User: What surface of the phosphocarrier protein HPr from Eubacteriales does this antibody Fv cover?

Target: MSQIRIKLNETADVREFVKAAEKCDFDVDICYGSAMVDAKSILGIISLGLAKILTVQCHGENKDFVREISKFAVA

Starting Fv: VH: EVQLVESGGSVVQPGRALRLSCAASGITISSYYMYWVRQAPGKGLEWLGVIRRGGGSTYYADSVKGRFTISRDNSKNTLYLQMNSLRIEDTAVYYCAKATDLYSRYYYYMDVWGQGTTVTVSS VL: QSVLTQPRSVSGSPGQSVTISCTGTSSDFGEYFGFSWYQQHPGKAPKFMIYDVSKRASGVPDRFSGSKSGNTASLIISGLQAEDEADYYCSSNIGNFKTVFGGGTQLTVL

Backbone model:
């Protein structure tokens, strides 16, 4: 399971991120503190809040997904 | 046409176990979030739990966590609810439900429901 | 006890409009999201009516509509008909893959 830290500043970023996550054939989660939602759910991600540092948890490996979301990555 | 048919409801004594089935047609259940919901006589709907598509992780309401287990058998396209340590307050109609479209980003909407199976827990 | 509060009952006359509210009264995981509405006639399974706050499920008449403000969702039924007499449940996701139903509202058409 790999973890990636991202920041999504506006709803358009969320839609683009979800599009990328939907291409994965494995579960992808987004976490903020103790809260966790399906990374393939726009409303779930928005409920965590925009412009926050979120953790992406992949339950599999997809190099295209990692590349596509790298524009949202934070150190 | 998507159909969900629950079965296995019966009259049982407190402390006993019972397994409910939800047979699906028109969909492949492993591609959807699948739900169990119950309704006690004269009461409202109570969400019990979910099994996620694909990986099959399960999540439960606090009222049944540790006693109830959701599973599925993909070869039979059937969802199960294993109910252990049954109590009088578990008396209800039990429904299974399917999440909306398998490509939906909205896993929490229950768009197709079964007609329910009745469990009565009494001594 | 439900974390979504609905009035126990509402009533209206044929042709009028009613509104059924659904308010989040506690928050274990922050915000309520993904509000939806289900209709249930006596002895029948619930029927999926409204999703994503305001979108109608397939086959649902356009006299059913929904809205949301903060943690309060509303189901609006205009042009009431006798067949609308039923119980109505709201539902919301509360995070960590958990869902909750409101306590239900009995609609009587007088």
């Amino acid at each position: 399971m790999s973890q990636i830290r991202i920041k999504l500043n506006e709803t358009a970023d969320v839609r683009e991120f979800v599009k990328a996550a939907e291409k994965c054939d494995f579960d992808v989660d987004i976490c903020y503190g103790s809260a966790m939602v399906d990374a393939k759910s726009i409303l779930g991600i928005i409920s965590l809040g925009l412009a926050k540092i979120l953790t992406v948890q992949c339950h599999g490996e997809n190099k295209d997904f990692v590349r596509e979301i790298s524009k949202f990555a934070v150190a | 046409e998507v159909q969900l048919v629950e079965s296995g409801g019966s009259v049982v004594q407190p402390g006993r176990a019972l397994r409910l089935s939800c047979a699906a047609s028109g969909i492949t259940i492993s591609s959807y979030y699948m739900y169990w919901v119950r309704q006690a006589p004269g009461k409202g709907l109570e969400w019990l739990g979910v099994i996620r598509r694909g990986g099959g992780s399960t999540y439960y309401a606090d009222s049944v966590k540790g006693r109830f287990t959701i599973s599925r058998d993909n070869s039979k396209n059937t969802l199960y609810l294993q109910m252990n340590s049954l109590r009088i307050e578990d008396t209800a109609v039990y429904y299974c439900a399917k999440a909306t479209d398998l490509y939906s980003r909205y896993y929490y909407y229950m768009d197709v429901w079964g007609q329910g199976t009745t469990v009565t827990v009494s001594s | 006890q439900s974390v979504l509060t609905q009035p126990r009952s509402v009533s209206g006359s044929p042709g009028q409009s009613v509104t059924i509210s659904c308010t989040g009264t506690s928050s274990d995981f922050g915000e309520y999201f993904g509000f939806s509405w289900y209709q249930q006639h006596p002895g029948k399974a619930p029927k999926f009516m409204i999703y994503d706050v305001s979108k109608r499920a397939s086959g649902v008449p356009d006299r059913f509509s929904g809205s949301k403000s903060g943690n309060t969702a509303s189901l609006i039924i205009s042009g009431l008909q006798a067949e609308d007499e039923a119980d109505y449940y709201c539902s919301s996701n509360i995070g960590n893959f958990k869902t909750v139903f409101g306590g239900g509202t009995q609609l009587t058409v007088l």

Advisor: It covers an acidic stretch around target D27, D29 and D38, the strand containing M36 and V37, and a largely nonpolar helix from I42 to S47. Numbering runs sequentially along each chain, and antibody residues are marked VH or VL. All structures and binding outcomes here come from computation, not experiment.

User: What do VH Y33->S and VH Y107->W do? The first tyrosine hydrogen-bonds to target D38, and the second rests against D38 and S41.

Advisor: The pair is predicted to diminish binding. No reliable pose emerges, though serine is probably too short to reach D38.

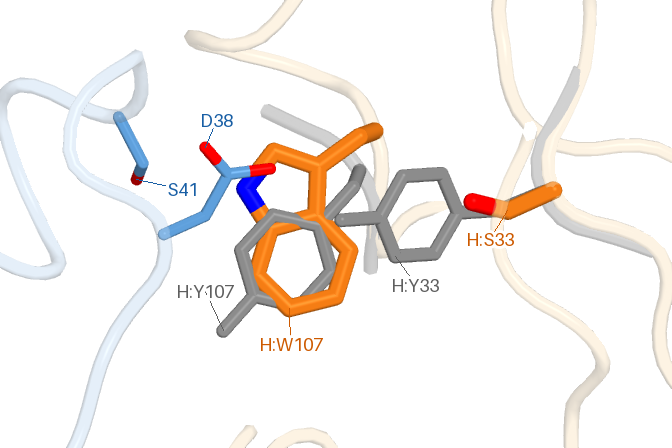
VH Y33->S and Y107->W are overlaid on the baseline pose near target D38 and S41, with old side chains gray, new ones orange and target residues blue. Only one of the repeated predictions is pictured each time, with dashes for its possible hydrogen bonds; the discussion ignores those that don't recur across predictions.

User: What about VH R105->W with VL N96->T? The arginine pairs with target E22 and touches I42, while the asparagine hydrogen-bonds to the M36 backbone.

Advisor: Computed binding goes down, and the placement is uncertain. Tryptophan cannot form the salt bridge, but either edit could be responsible.

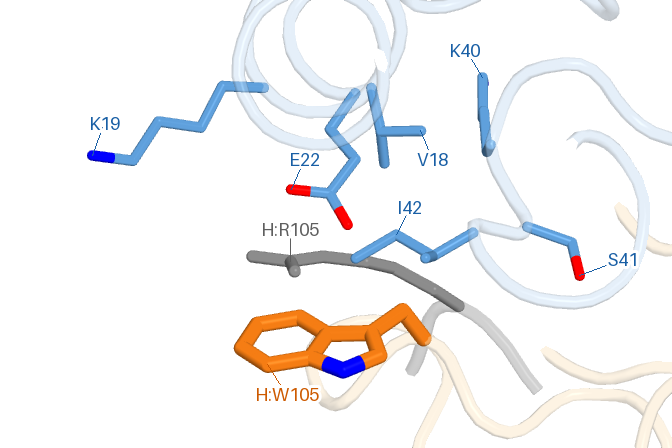
VH R105->W is overlaid on the baseline pose near target E22, K40 and I42.

User: Suppose VL N96->L alters that M36 partner, alongside VH Y106->M, where there is no stable contact?

Advisor: This variant is computed to be unfavorable, without a dependable pose. Neither leucine nor threonine has asparagine's amide, which may matter beside the target backbone.

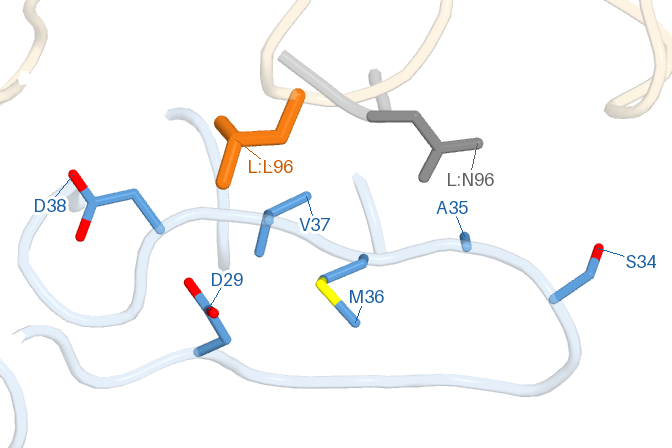
VL N96->L is shown near target A35, M36 and V37.

User: And VH Y33->I with VH R52->Y? The tyrosine bonds to target D38, and the arginine forms salt bridges with D27 and D29.

Advisor: Predicted binding falls. The geometry is unresolved, but removing both a hydroxyl and a positive charge plausibly suits these aspartates poorly.

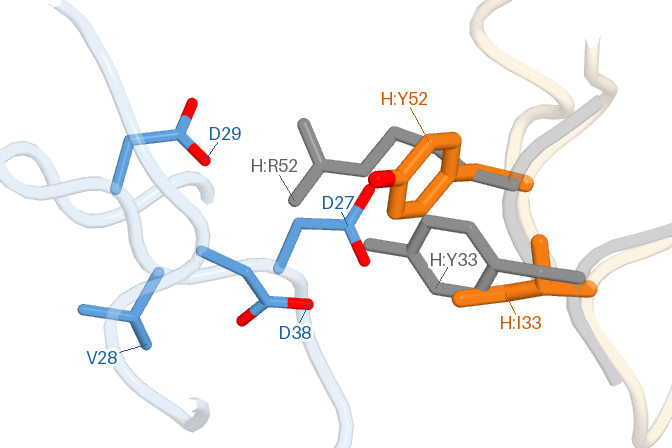
VH Y33->I and R52->Y are overlaid on the baseline pose near target D27, D29 and D38.

User: How about VH S31->D, VL F33->I and VL G34->S? The serine has no lasting contact, the phenylalanine lies on target L43, G44 and S47, and the glycine grazes L43.

Advisor: Computed binding is about unchanged, so the baseline stays. None of the new residues holds a contact. The pose shifts, and new hydrogen bonds from VH R52 to the target V28 backbone and from VH G55 and S57 to D27 may compensate.

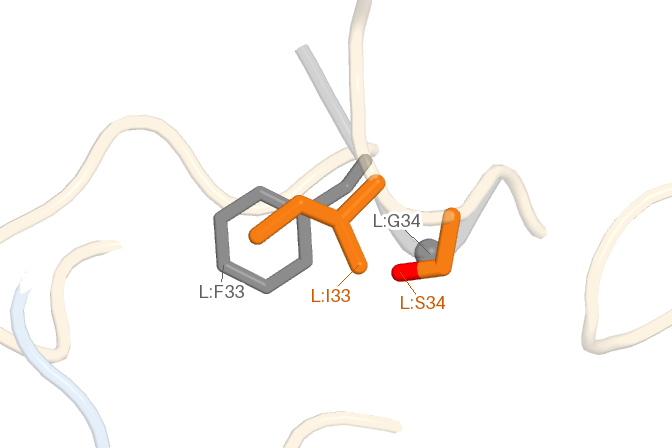
VL F33->I and G34->S are shown with the old binder overlaid on the new pose, with no target residue near enough to draw.

User: What happens with VH S57->G, VH Y108->N and VL G95->S? The serine makes no regular contact, the tyrosine touches target L43, and the glycine brushes M36.

Advisor: Together they are predicted to boost binding, and all enter the baseline. VL S95 now sits against target A35, while VH G57 and N108 hold no contact. Filling space near A35 may help, though no edit is isolated.

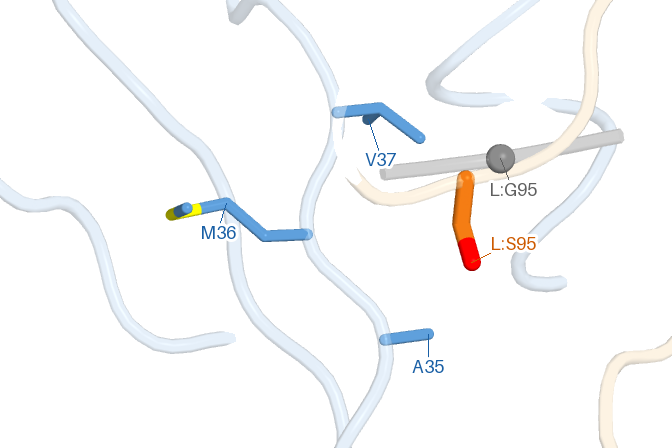
VL G95->S is shown beside target A35, M36 and V37.

User: From there, what about VL S95->W, at that A35 contact, with VL Y32->F, which starts without a steady partner?

Advisor: Computed binding goes up sharply, making this the baseline. VL W95 spans target A35, V37, S47 and L48, while VL F32 stays unengaged. The broad ring probably buries nonpolar surface between strand and helix. The VH G54 and G55 backbones also gain hydrogen bonds to D27, although VH R52 loses a salt bridge to D38.

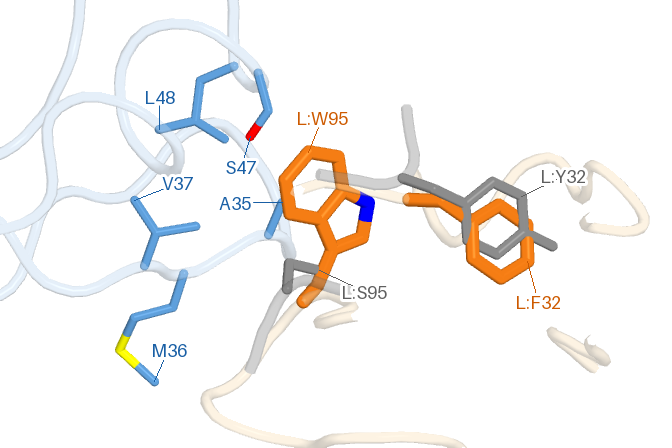
VL S95->W and Y32->F are shown with target A35, V37, S47 and L48.

User: What of VL F33->Q, V53->D and W95->V? The phenylalanine covers target V37, L43, G44 and S47, the valine has no stable contact, and the tryptophan spans strand and helix.

Advisor: The combination is computed to be strongly unfavorable. VL Q33 keeps only target G44, VL V95 keeps only A35, and the VH G54 and G55 bonds to D27 disappear. Losing both rings likely uncovers the nonpolar patch.

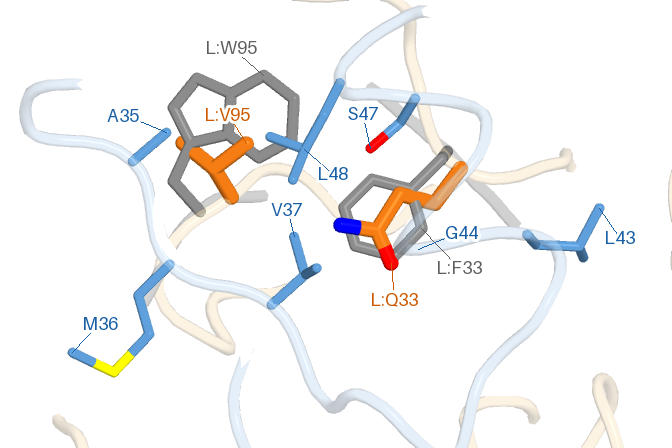
VL F33->Q and W95->V are shown near target A35, V37, G44 and L48.

User: And VH G54->N with VL G30->L? The former glycine bonds to target D27 through its backbone, and the latter has no consistent contact.

Advisor: Predicted binding drops steeply, with no trustworthy pose. Replacing either glycine could strain a loop, and this variant cannot separate them.

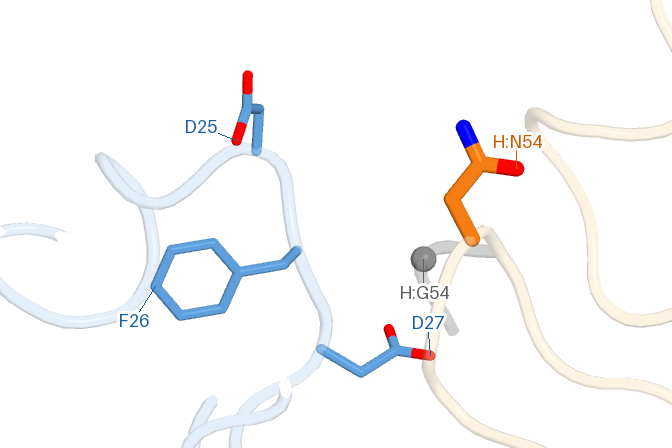
VH G54->N is shown near target D25, F26 and D27.

User: How do VL D52->Y and VL F97->M fare? The aspartate skims target L43, and the phenylalanine lies along M36, V37 and D38.

Advisor: They are predicted to diminish binding greatly. Yet VL Y52 settles on L43, and VL M97 keeps the same partners. VH G54 loses its bonds to D27, but other polar contacts form, so the contacts leave the size of the drop unexplained.

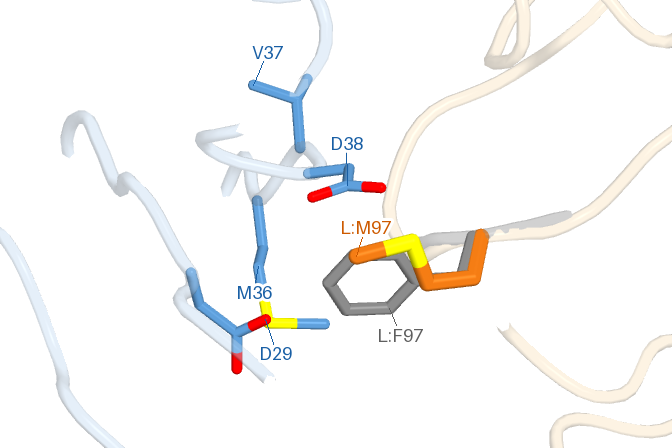
VL F97->M is shown beside target M36, V37 and D38.

User: What about VH R53->H with VL W95->E? The arginine sits near the like-charged target K40, and the tryptophan covers A35, V37, S47 and L48.

Advisor: Computed binding goes far down, and no pose is convincing. Placing a carboxylate on a mostly nonpolar patch probably costs more than any relief of repulsion at K40.

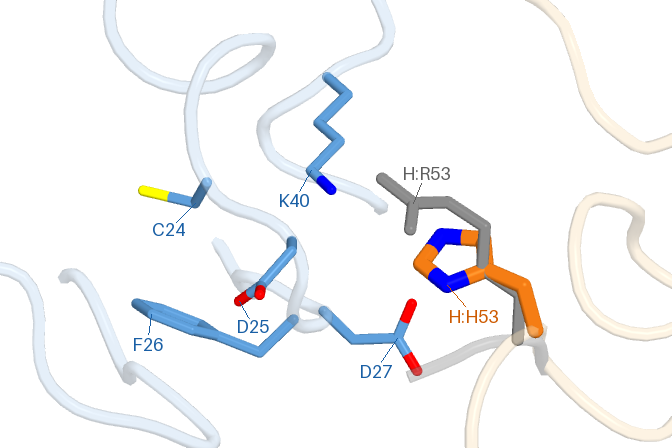
VH R53->H is overlaid on the baseline pose near target D27 and K40.

User: Consider VH Y33->V, G56->D and S104->D. The tyrosine bonds to target D38, the glycine backbone bonds to D27, and the serine lightly touches E22, K40 and S41.

Advisor: These are computed to be highly unfavorable. VH V33 loses contact, VH D104 just grazes target I42, and VH D56 puts negative charge beside D27. Repulsion may explain why neighboring backbone bonds to D27 also break.

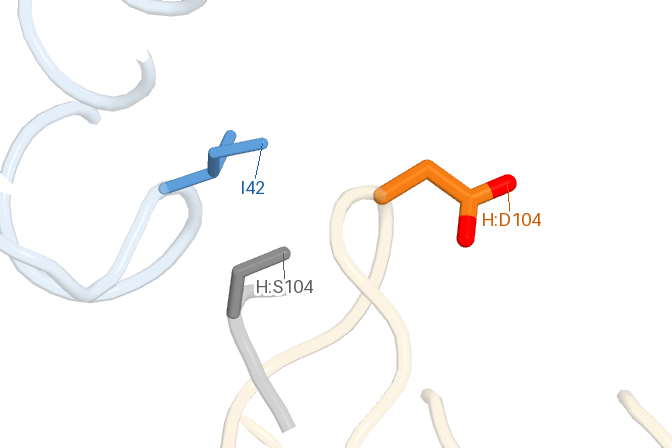
VH S104->D is shown near target I42, with the old binder overlaid on the new pose.

User: And VH R105->F with VL F33->N? In this baseline the arginine leans on target I42, and the phenylalanine on V37, L43, G44 and S47.

Advisor: A large fall in binding is predicted, with the pose in doubt. Lost charge near target E22 or lost helix coverage could contribute, although the earlier variant with VL F33->I holds level in a shifted pose.

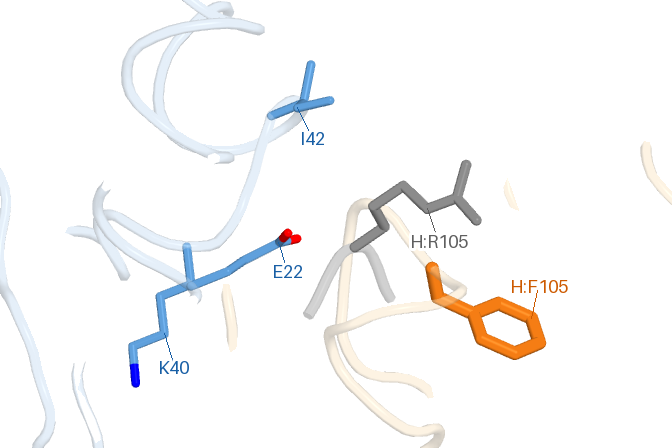
VH R105->F is overlaid on the baseline pose near target E22, K40 and I42.

User: What if VH Y33->I comes with VH Y59->W? The first tyrosine bonds to target D38, and the second only brushes M36.

Advisor: Computed binding goes down. VH W59 does rest on M36, but VH I33 has no stable contact and VL W95 slips off S47. The missing D38 hydrogen bond is a likely cost, consistent with every replacement of VH Y33.

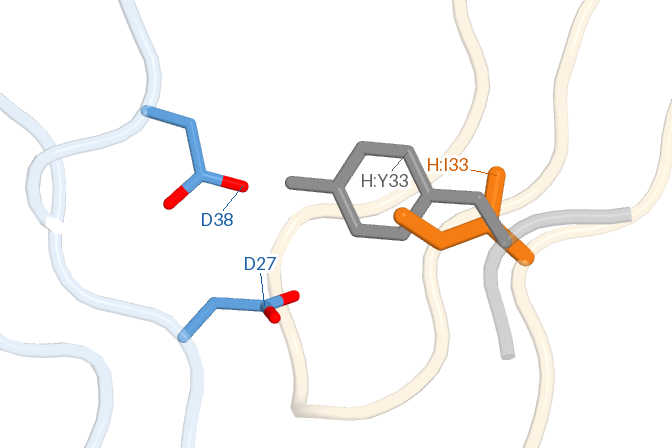
VH Y33->I is shown near target D27 and D38.

User: How about VH Y59->M, at that light M36 contact, with VL F97->Y, whose ring lies on target M36, V37 and D38?

Advisor: The pair is predicted to diminish binding substantially. VH M59 still just brushes M36. VL Y97 keeps its partners and adds hydrogen bonds to D29 and the V37 and D38 backbone. Burying a hydroxyl may carry a cost, but the contacts do not account for the loss.

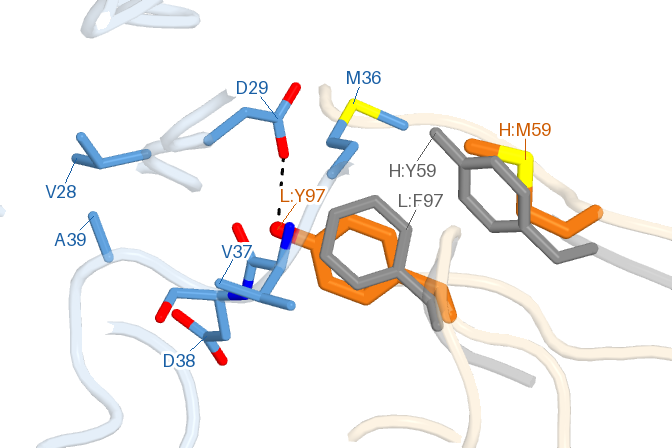
VH Y59->M and VL F97->Y are shown with target D29, M36, V37 and D38.

User: What about VH G54->N with VL K98->R? The glycine backbone bonds to target D27, and the lysine has no steady partner.

Advisor: This is computed to be favorable and becomes the baseline. VH N54 keeps the D27 bonds, adds one to the D25 backbone and touches F26, while VL R98 stays unengaged. VL W95 now hydrogen-bonds to S47. The asparagine plausibly extends the polar network, which points to VL G30->L as the problem in the earlier pairing.

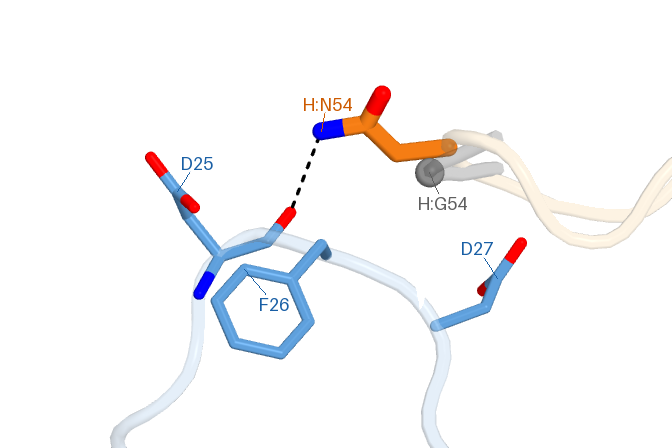
VH G54->N is shown beside target D25, F26 and D27.

User: Which design is best overall?

Advisor: The current baseline, carrying VH G54->N, S57->G and Y108->N with VL Y32->F, G95->W and K98->R. Its predicted binding is far above the start, and its interface is modelled with confidence.

Final Fv: VH: EVQLVESGGSVVQPGRALRLSCAASGITISSYYMYWVRQAPGKGLEWLGVIRRNGGGTYYADSVKGRFTISRDNSKNTLYLQMNSLRIEDTAVYYCAKATDLYSRYYNYMDVWGQGTTVTVSS VL: QSVLTQPRSVSGSPGQSVTISCTGTSSDFGEFFGFSWYQQHPGKAPKFMIYDVSKRASGVPDRFSGSKSGNTASLIISGLQAEDEADYYCSSNIWNFRTVFGGGTQLTVL

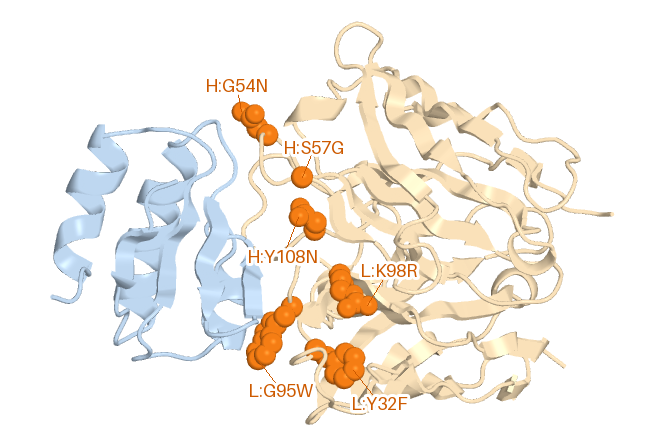
The final complex shows the target in pale blue and the binder in pale orange, with side chains that differ from the start as orange spheres.

User: So what does this target want from a binder?

Advisor: The predictions favor aromatic cover on the nonpolar patch: tryptophan at VL 95 over target A35 and L48, phenylalanine at VL 97 along M36 to D38, and, less certainly, phenylalanine at VL 33 against the helix. VL N96 supplies hydrogen bonds to the M36 backbone.

On the acidic side they favor hydrogen-bond donors and positive charge: VH Y33 for target D38, VH R52 for D29, VH R53 for D27 and D38, and VH R105 for E22. VH N54 and the neighboring backbone engage the D25 to D27 loop.

They disfavor negative charge near target D27, small or charged replacements for VL W95, and removing VH Y33, and extra contacts alone do not ensure a gain. Because every variant combines edits, these preferences for single positions remain inferences.